# Editing an antibody Fv against a bacterial PTS EIIB type-2 domain-containing protein

The target was a bacterial PTS EIIB type-2 domain-containing protein.

Target sequence: MATKRVLIACGNGVATSTVVASKVKDYCADHGVDIQVTQCKMLELHSKANDYDLVVTSGKFKDPDVTTPCIMAIALLTGINEEATLQKIVEALKE

Starting Fv, numbered sequentially along each chain: VH: QVQLVQSGAEVKKPGASVKVSCKAFGYNFLKHSIHWVRQAPGQGLEWVGWILPKVGFRNYAQKFQGRVTMTRDTSISTAYMELSRLRSDDTAVYYCARAAISPDEPEIWGQGTMVTVSS VL: DIQMTQSPSSVSASVGDRVTIACRASESVDDFLNWYQQRPGKAPQLLIYASDNLESGVPSRFSGSGSGTDFTLTINSLQPEDFATYYCQQAFELSPTFGGGTKLEIK

The two are predicted to dock like this:
Amino acid sequence: MATKRVLIACGNGVATSTVVASKVKDYCADHGVDIQVTQCKMLELHSKANDYDLVVTSGKFKDPDVTTPCIMAIALLTGINEEATLQKIVEALKE
Amino acid sequence: QVQLVQSGAEVKKPGASVKVSCKAFGYNFLKHSIHWVRQAPGQGLEWVGWILPKVGFRNYAQKFQGRVTMTRDTSISTAYMELSRLRSDDTAVYYCARAAISPDEPEIWGQGTMVTVSS
Amino acid sequence: DIQMTQSPSSVSASVGDRVTIACRASESVDDFLNWYQQRPGKAPQLLIYASDNLESGVPSRFSGSGSGTDFTLTINSLQPEDFATYYCQQAFELSPTFGGGTKLEIK
Repeated sequence: MATKRVLIACGNGVATSTVVASKVKDYCADHGVDIQVTQCKMLELHSKANDYDLVVTSGKFKDPDVTTPCIMAIALLTGINEEATLQKIVEALKE
Repeated sequence: QVQLVQSGAEVKKPGASVKVSCKAFGYNFLKHSIHWVRQAPGQGLEWVGWILPKVGFRNYAQKFQGRVTMTRDTSISTAYMELSRLRSDDTAVYYCARAAISPDEPEIWGQGTMVTVSS
Repeated sequence: DIQMTQSPSSVSASVGDRVTIACRASESVDDFLNWYQQRPGKAPQLLIYASDNLESGVPSRFSGSGSGTDFTLTINSLQPEDFATYYCQQAFELSPTFGGGTKLEIK
């Protein structure tokens, strides 16, 4: 399975993006999905998103010109229903 | 057994501070976020904030910004909530809760800590 | 913060009745809506997560529905242990918020 490229954007700073990235990396590794993570600002999503296999955000993001799947992963920060979000991420990457 | 055990009831005067502790047992303290929720007598639930024990990142309800501080001591698996400049409408039961990660790691609540603010 | 409005604030019902409790968000929370049950003198307990998923050990007489801004909790065939206060909670934002609660009382 080829390495998947994941773009992570959090509006709450680098520390929260790093937490999200770590959780996504660990869960994907445990489920046989090899990923490369890039972090960016929320404002950069409109220009960068289509270069990636998946976008993971800590905030609302909608752009009709973005064709890459987007998953809102606030649950990875609050911890509420965290695994359900991680499962959606793995499923999106295995497509 | 997985549980959260909170410090005992406190009586405070207006203008004072209170620090409630929440000690975790039976799981990896660094793995779950800890939420703080309060409930005034006869009232509903009010979210106060959460902390990520591993990195110390915290987020507070806007209402409590500037008066609440959430911390933890990872060496004793304990979270803390400190509320300053207390007033009578801060009288409430304060709960800590571990957020769920999976069906095997469910949400767990502490027993609650009554904080009474009266002159 | 997203405001959560529950209705009714209280309801009186008999054992065996069907009860529906509503929760409305001030803006869309997609399906990131939880329901809690709180019995008198006890800590709250998670009942339903992600709008319609029952937490482990919750009886099938409980169900949740809705997405976006409008959500419902339904209890079919009330039992004596169901007389409690019910809260919705949005988990869509970094600052989760609770509804005002609905007290379910025995008639």

All structures and binding changes here were predicted by a computational model, and none was measured.

## 1. VH I101->K

VH I101->K gave a predicted gain and became the running best. In CDR-H3, isoleucine had rested against target E82 and made a backbone hydrogen bond with target E83. Lysine kept both interactions and added a salt bridge and a backbone hydrogen bond to E82. Its long chain probably preserved the packing while bringing a positive charge to this acidic patch.

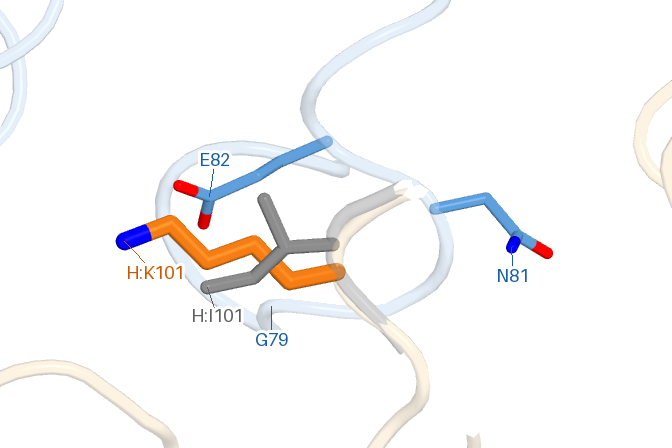
VH I101->K, with the old side chain in gray, the new one in orange and target G79, N81 and E82 in blue. The close-ups each come from a single predicted structure, whose polar contacts are dashed; only those that persist from model to model count as bonds in the text.

## 2. VL L94->R

VL L94->R was predicted to be damaging and was dropped. The CDR-L3 leucine had nestled against target I74 and L77. Arginine still reached I74 and hydrogen-bonded to target N12, but lost L77. The new polar bond apparently did not repay the poorer coverage of two hydrophobic side chains.

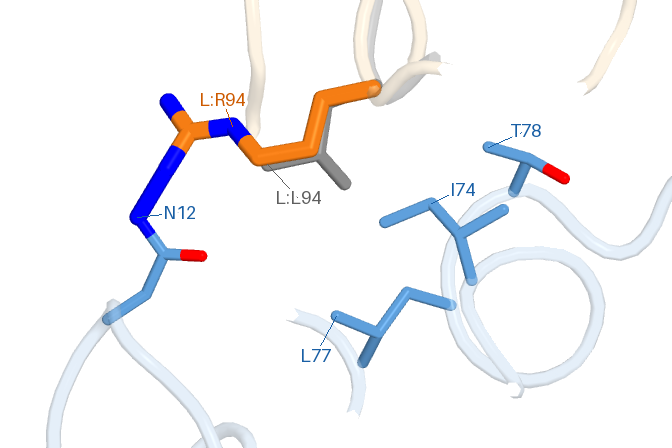
VL L94->R beside target N12, I74, L77 and T78.

## 3. VH H35->Q

The predicted effect of VH H35->Q was negative, so histidine stayed in CDR-H1. Both residues hydrogen-bonded to the backbone of target T78 and touched target I80, which leaves the loss unexplained by the contacts. A rigid ring may hold that arrangement better than a flexible glutamine.

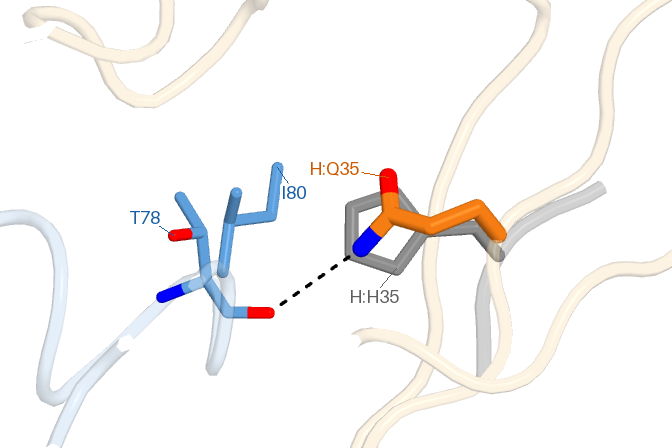
VH H35->Q with target T78 and I80.

## 4. VH F57->Y

VH F57->Y was predicted to be tolerated, with no advantage, and was not kept. Either ring at this CDR-H2 position lay against target T16, and the added hydroxyl found no new partner.

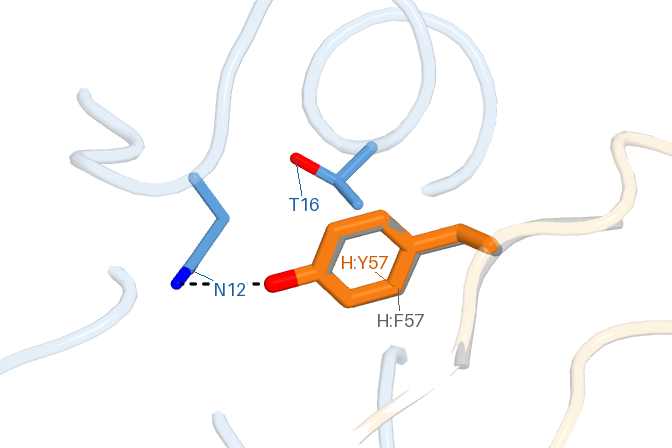
VH F57->Y near target N12 and T16.

## 5. VL L94->M

VL L94->M left predicted binding about the same, and the running best kept leucine. Methionine covered target I74 and L77 just as leucine had. Together with the arginine variant, this suggests that hydrophobic contact with both residues mattered more than exact shape.

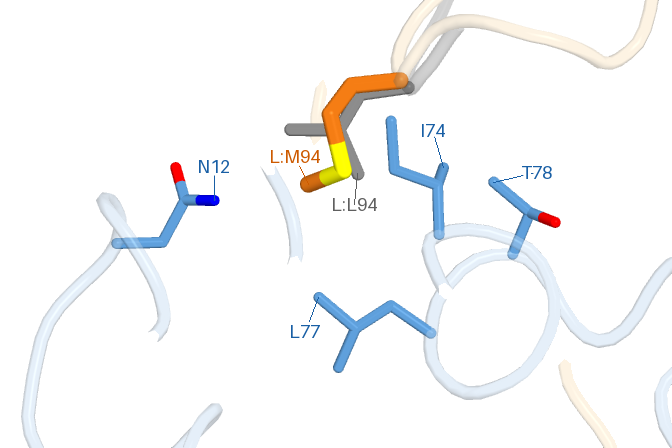
VL L94->M alongside target N12, I74, L77 and T78.

## 6. VL F92->Y

The variant with VL F92->Y was predicted to be neutral and was set aside. This CDR-L3 ring leaned on target K60 and M72 with or without the hydroxyl, which seemed to add nothing.

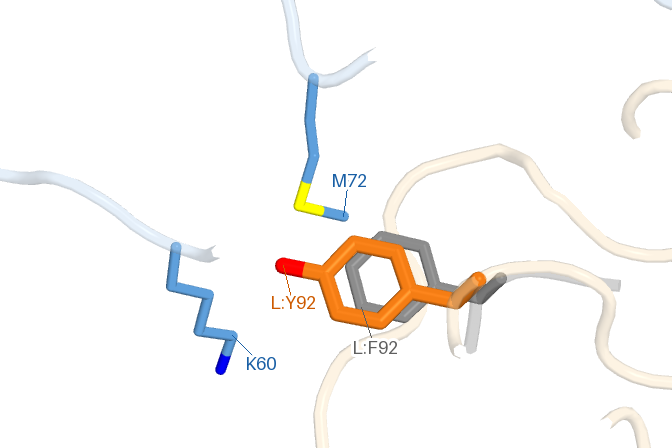
VL F92->Y with target K60 and M72.

## 7. VH S33->R

VH S33->R caused a large predicted loss and was discarded. The small CDR-H1 serine had hydrogen-bonded to the backbone of target T78. The variant could not be placed reliably on the target, so its contacts are unknown. Arginine was plausibly too bulky for a site so near the target's main chain.

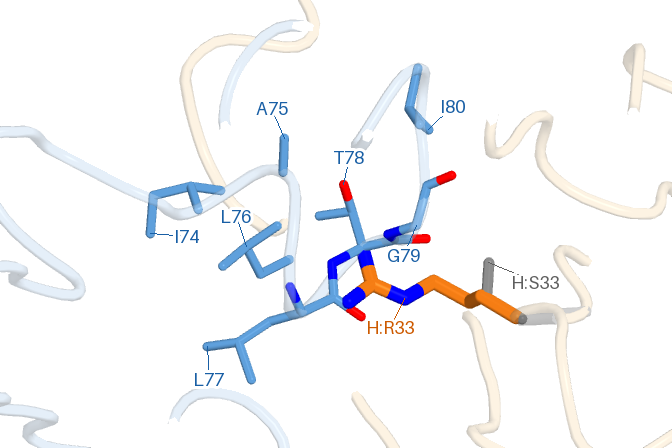
VH S33->R superimposed on the earlier design's pose, with target residues I74 through I80.

## 8. VL P96->V

VL P96->V made little predicted difference and was not carried forward. The CDR-L3 proline had sat against target I80, whereas valine only grazed it. Loosening this one contact apparently cost little.

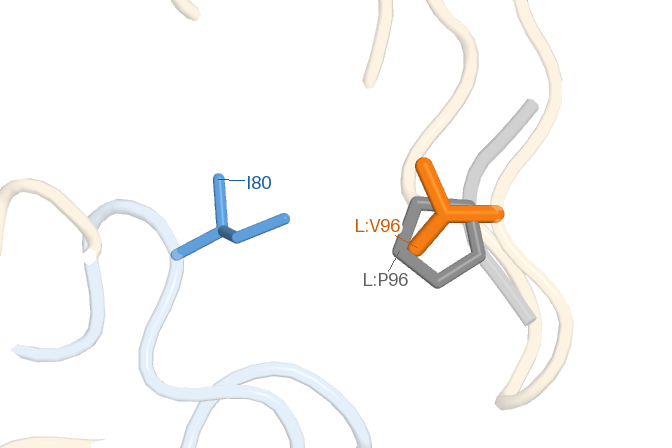
VL P96->V next to target I80.

## 9. VL F92->V

VL F92->V was predicted to be tolerated, leaving the running best unchanged. Valine gave up the ring's packing against target K60 and M72 and only brushed target M72 and I74.

Other contacts shifted too. VL N34 gained a hydrogen bond to target N81, while VH A100 lost its backbone bond to that residue. VH A99 lost its packing against target I80, and VH K101 lost its packing against target E82 and came near the like-charged target K23. These mostly unfavorable-looking changes do not readily explain a neutral result, but the aromatic ring seemed dispensable.

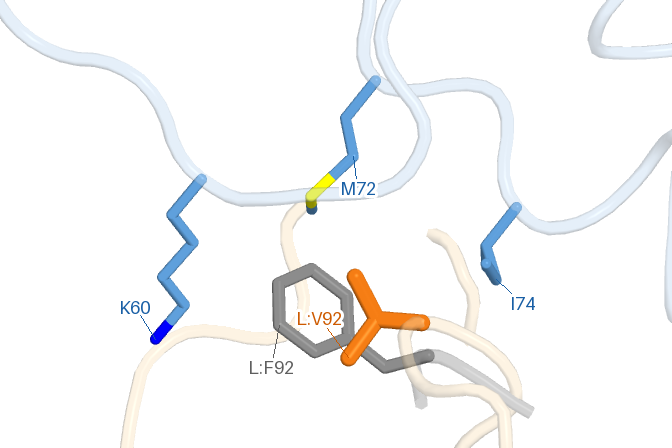
VL F92->V near target K60, M72 and I74.

## 10. VH S102->H

A predicted loss followed VH S102->H, so serine remained. Both residues at this CDR-H3 position touched target E83, and the contacts offer no clear cause. The larger ring may have been harder for the loop to accommodate.

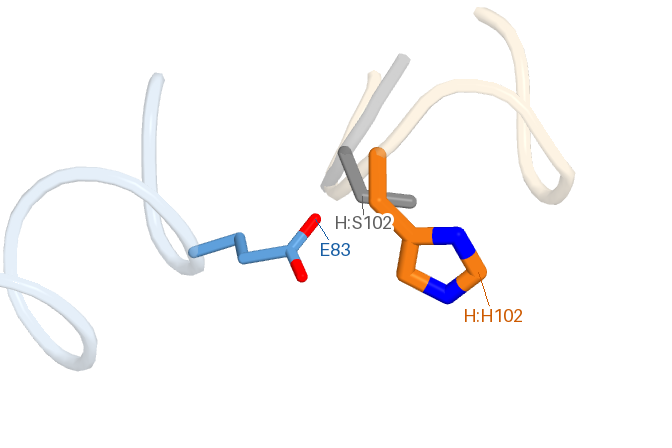
VH S102->H beside target E83.

## 11. VL Y49->F

VL Y49->F had essentially no predicted effect and was not adopted. This framework residue met target N81 in both versions, suggesting that the ring supplied the contact and the hydroxyl was optional.

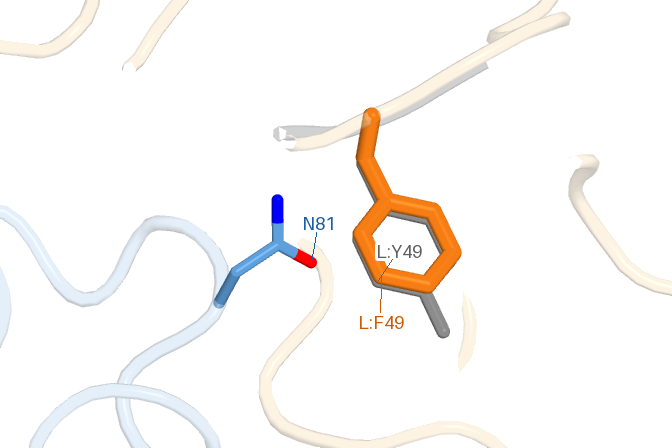
VL Y49->F with target N81.

## 12. VL E93->P

VL E93->P was predicted to be severely damaging and was rejected. Glutamate and proline alike made only glancing contact with target I74 and T78, but their CDR-L3 neighbors changed. VL L94 lost target I74 and VL P96 lost target I80, while VL F92 picked up target I74.

Proline restricts the backbone and removes its amide hydrogen, so it probably reshaped the loop. A residue with little direct contact can still matter by positioning those around it.

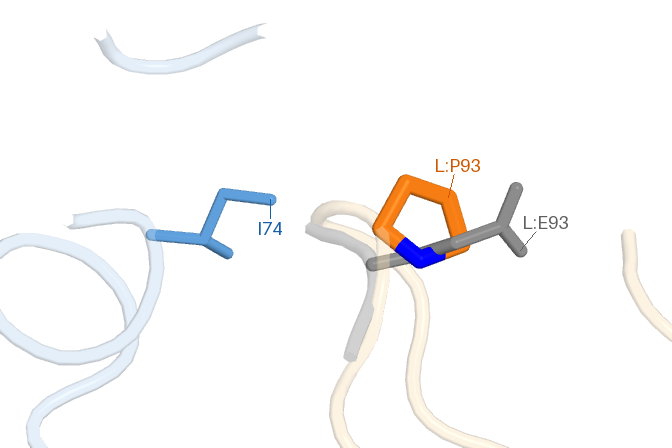
VL E93->P near target I74.

## 13. VL P96->M

For VL P96->M the predicted effect was negative, and proline stayed. Methionine retained the contact with target I80 and added one with target T78, so lost packing was not the explanation. Since the compact valine had been tolerated, the longer chain may have crowded the site or paid a price for its flexibility.

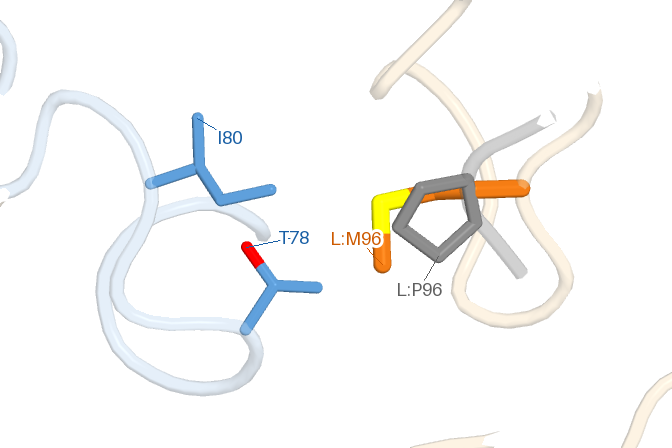
VL P96->M with target T78 and I80.

## 14. VH A99->P

VH A99->P was predicted to be advantageous and joined VH K101 in the running best. Alanine had touched target I80, and proline fitted against both G79 and I80 in that target loop. Glycine leaves its backbone exposed, which may have made room for a snug fit with the ring. Proline may also have steadied CDR-H3 in a suitable shape.

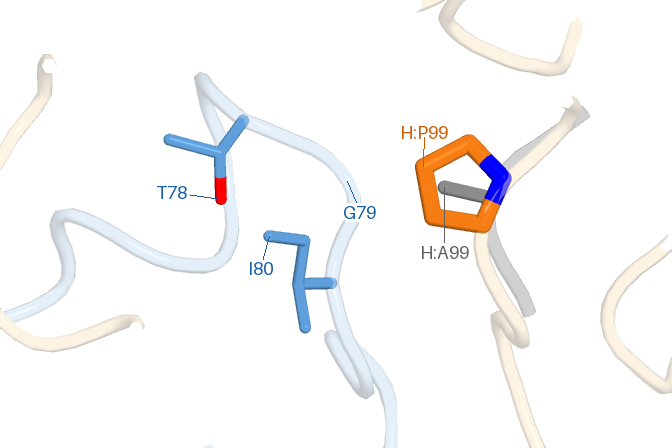
VH A99->P beside target T78, G79 and I80.

## 15. VH S33->D

VH S33->D produced a predicted loss against the new running best and was dropped. Aspartate touched target T78, but serine's hydrogen bond to that backbone gave way to one with the backbone of target G79. Losing the original bond, or partly burying a negative charge, could account for the cost.

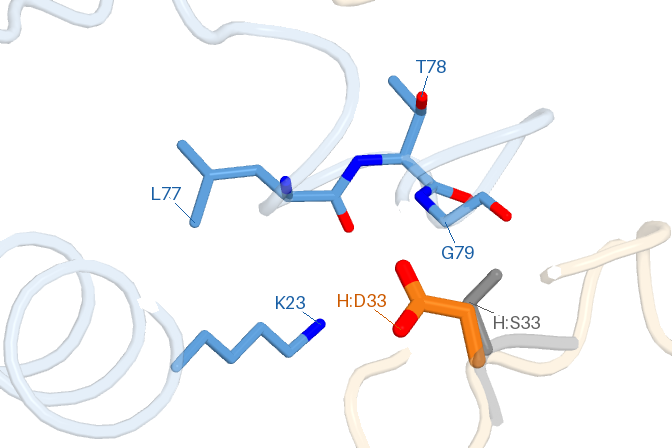
VH S33->D with target K23, L77, T78 and G79.

## 16. VH S33->N

VH S33->N was predicted to be neutral, so the running best retained serine. Asparagine kept the hydrogen bond to the backbone of target T78, added one to that of target L77, and lay against target T78 and G79. Elsewhere, VH V55 lost contact with target V19.

The extra bond brought no net benefit. However, serine and asparagine side chains can both donate a hydrogen bond, which charged aspartate cannot, so a modestly sized, uncharged donor seemed to suit this site.

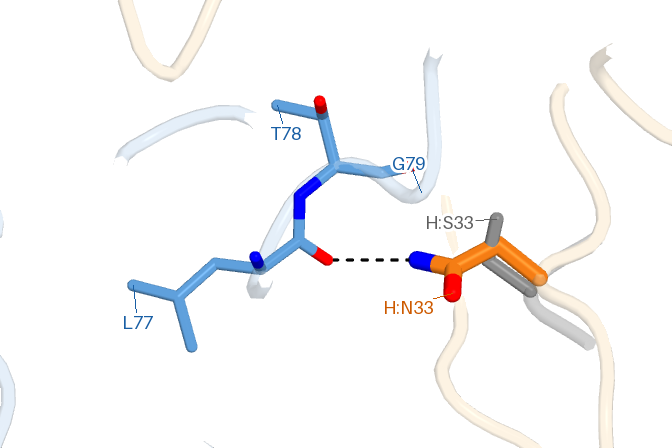
VH S33->N alongside target L77, T78 and G79.

## 17. VH F57->L

VH F57->L brought a predicted gain and was kept. In the running best, phenylalanine had touched target N12 and T16. Leucine held only T16, and VH V55 lost contact with target V19, so the contacts do not explain the improvement. As tyrosine had been neutral, a smaller aliphatic side chain may simply have fitted this helix more comfortably than either ring.

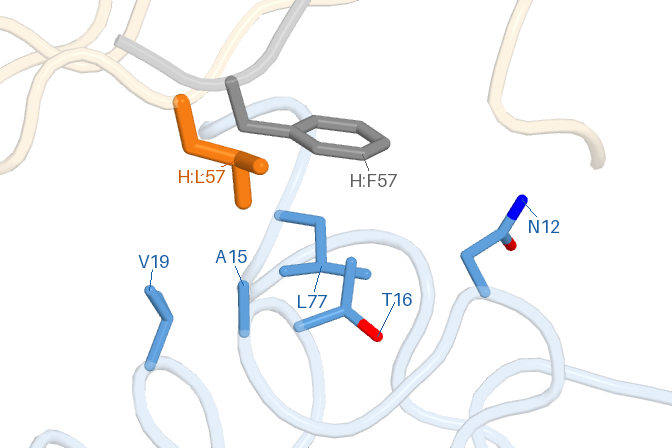
VH F57->L near target N12, A15, T16, V19 and L77.

## The final design and what the target favors

The overall best design combined VH I101->K, VH A99->P and VH F57->L. It showed a large predicted gain over the start, and its interface was modelled with confidence.

Final Fv: VH: QVQLVQSGAEVKKPGASVKVSCKAFGYNFLKHSIHWVRQAPGQGLEWVGWILPKVGLRNYAQKFQGRVTMTRDTSISTAYMELSRLRSDDTAVYYCARPAKSPDEPEIWGQGTMVTVSS VL: DIQMTQSPSSVSASVGDRVTIACRASESVDDFLNWYQQRPGKAPQLLIYASDNLESGVPSRFSGSGSGTDFTLTINSLQPEDFATYYCQQAFELSPTFGGGTKLEIK

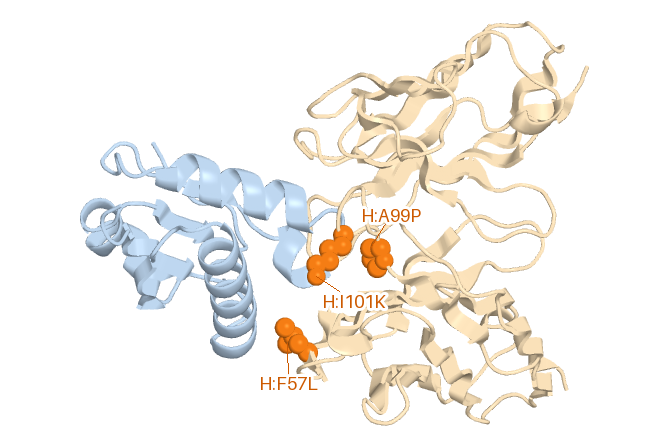
The whole final complex, with the target in pale blue, the binder in pale orange and the side chains that differ from the start as orange spheres.

The predictions favored a binder that closely followed the target from I74 to E83. At the acidic end, they preferred lysine at VH 101 to pair with target E82, with backbone hydrogen bonds tying VH A100 and K101 to target N81 through E83. In the middle, they favored proline at VH 99 against target G79 and I80, while histidine at VH 35 and serine or asparagine at VH 33 bonded to the backbone of target T78.

Around that core, the predictions favored leucine or methionine at VL 94 over target I74 and L77, a compact residue at VL 96 near target I80, and leucine at VH 57 against target T16. VL 92 accepted tyrosine or valine, and VL 49 did not need its hydroxyl. VH W50, VH L52, VL A91 and the salt bridge from VL E27 to target K60 also formed part of the interface, but their importance went untested.

The predictions argued most strongly against arginine at VH 33 and proline at VL 93. They also disfavored aspartate at VH 33, glutamine at VH 35, histidine at VH 102, arginine at VL 94 and methionine at VL 96, even where those side chains made new contacts.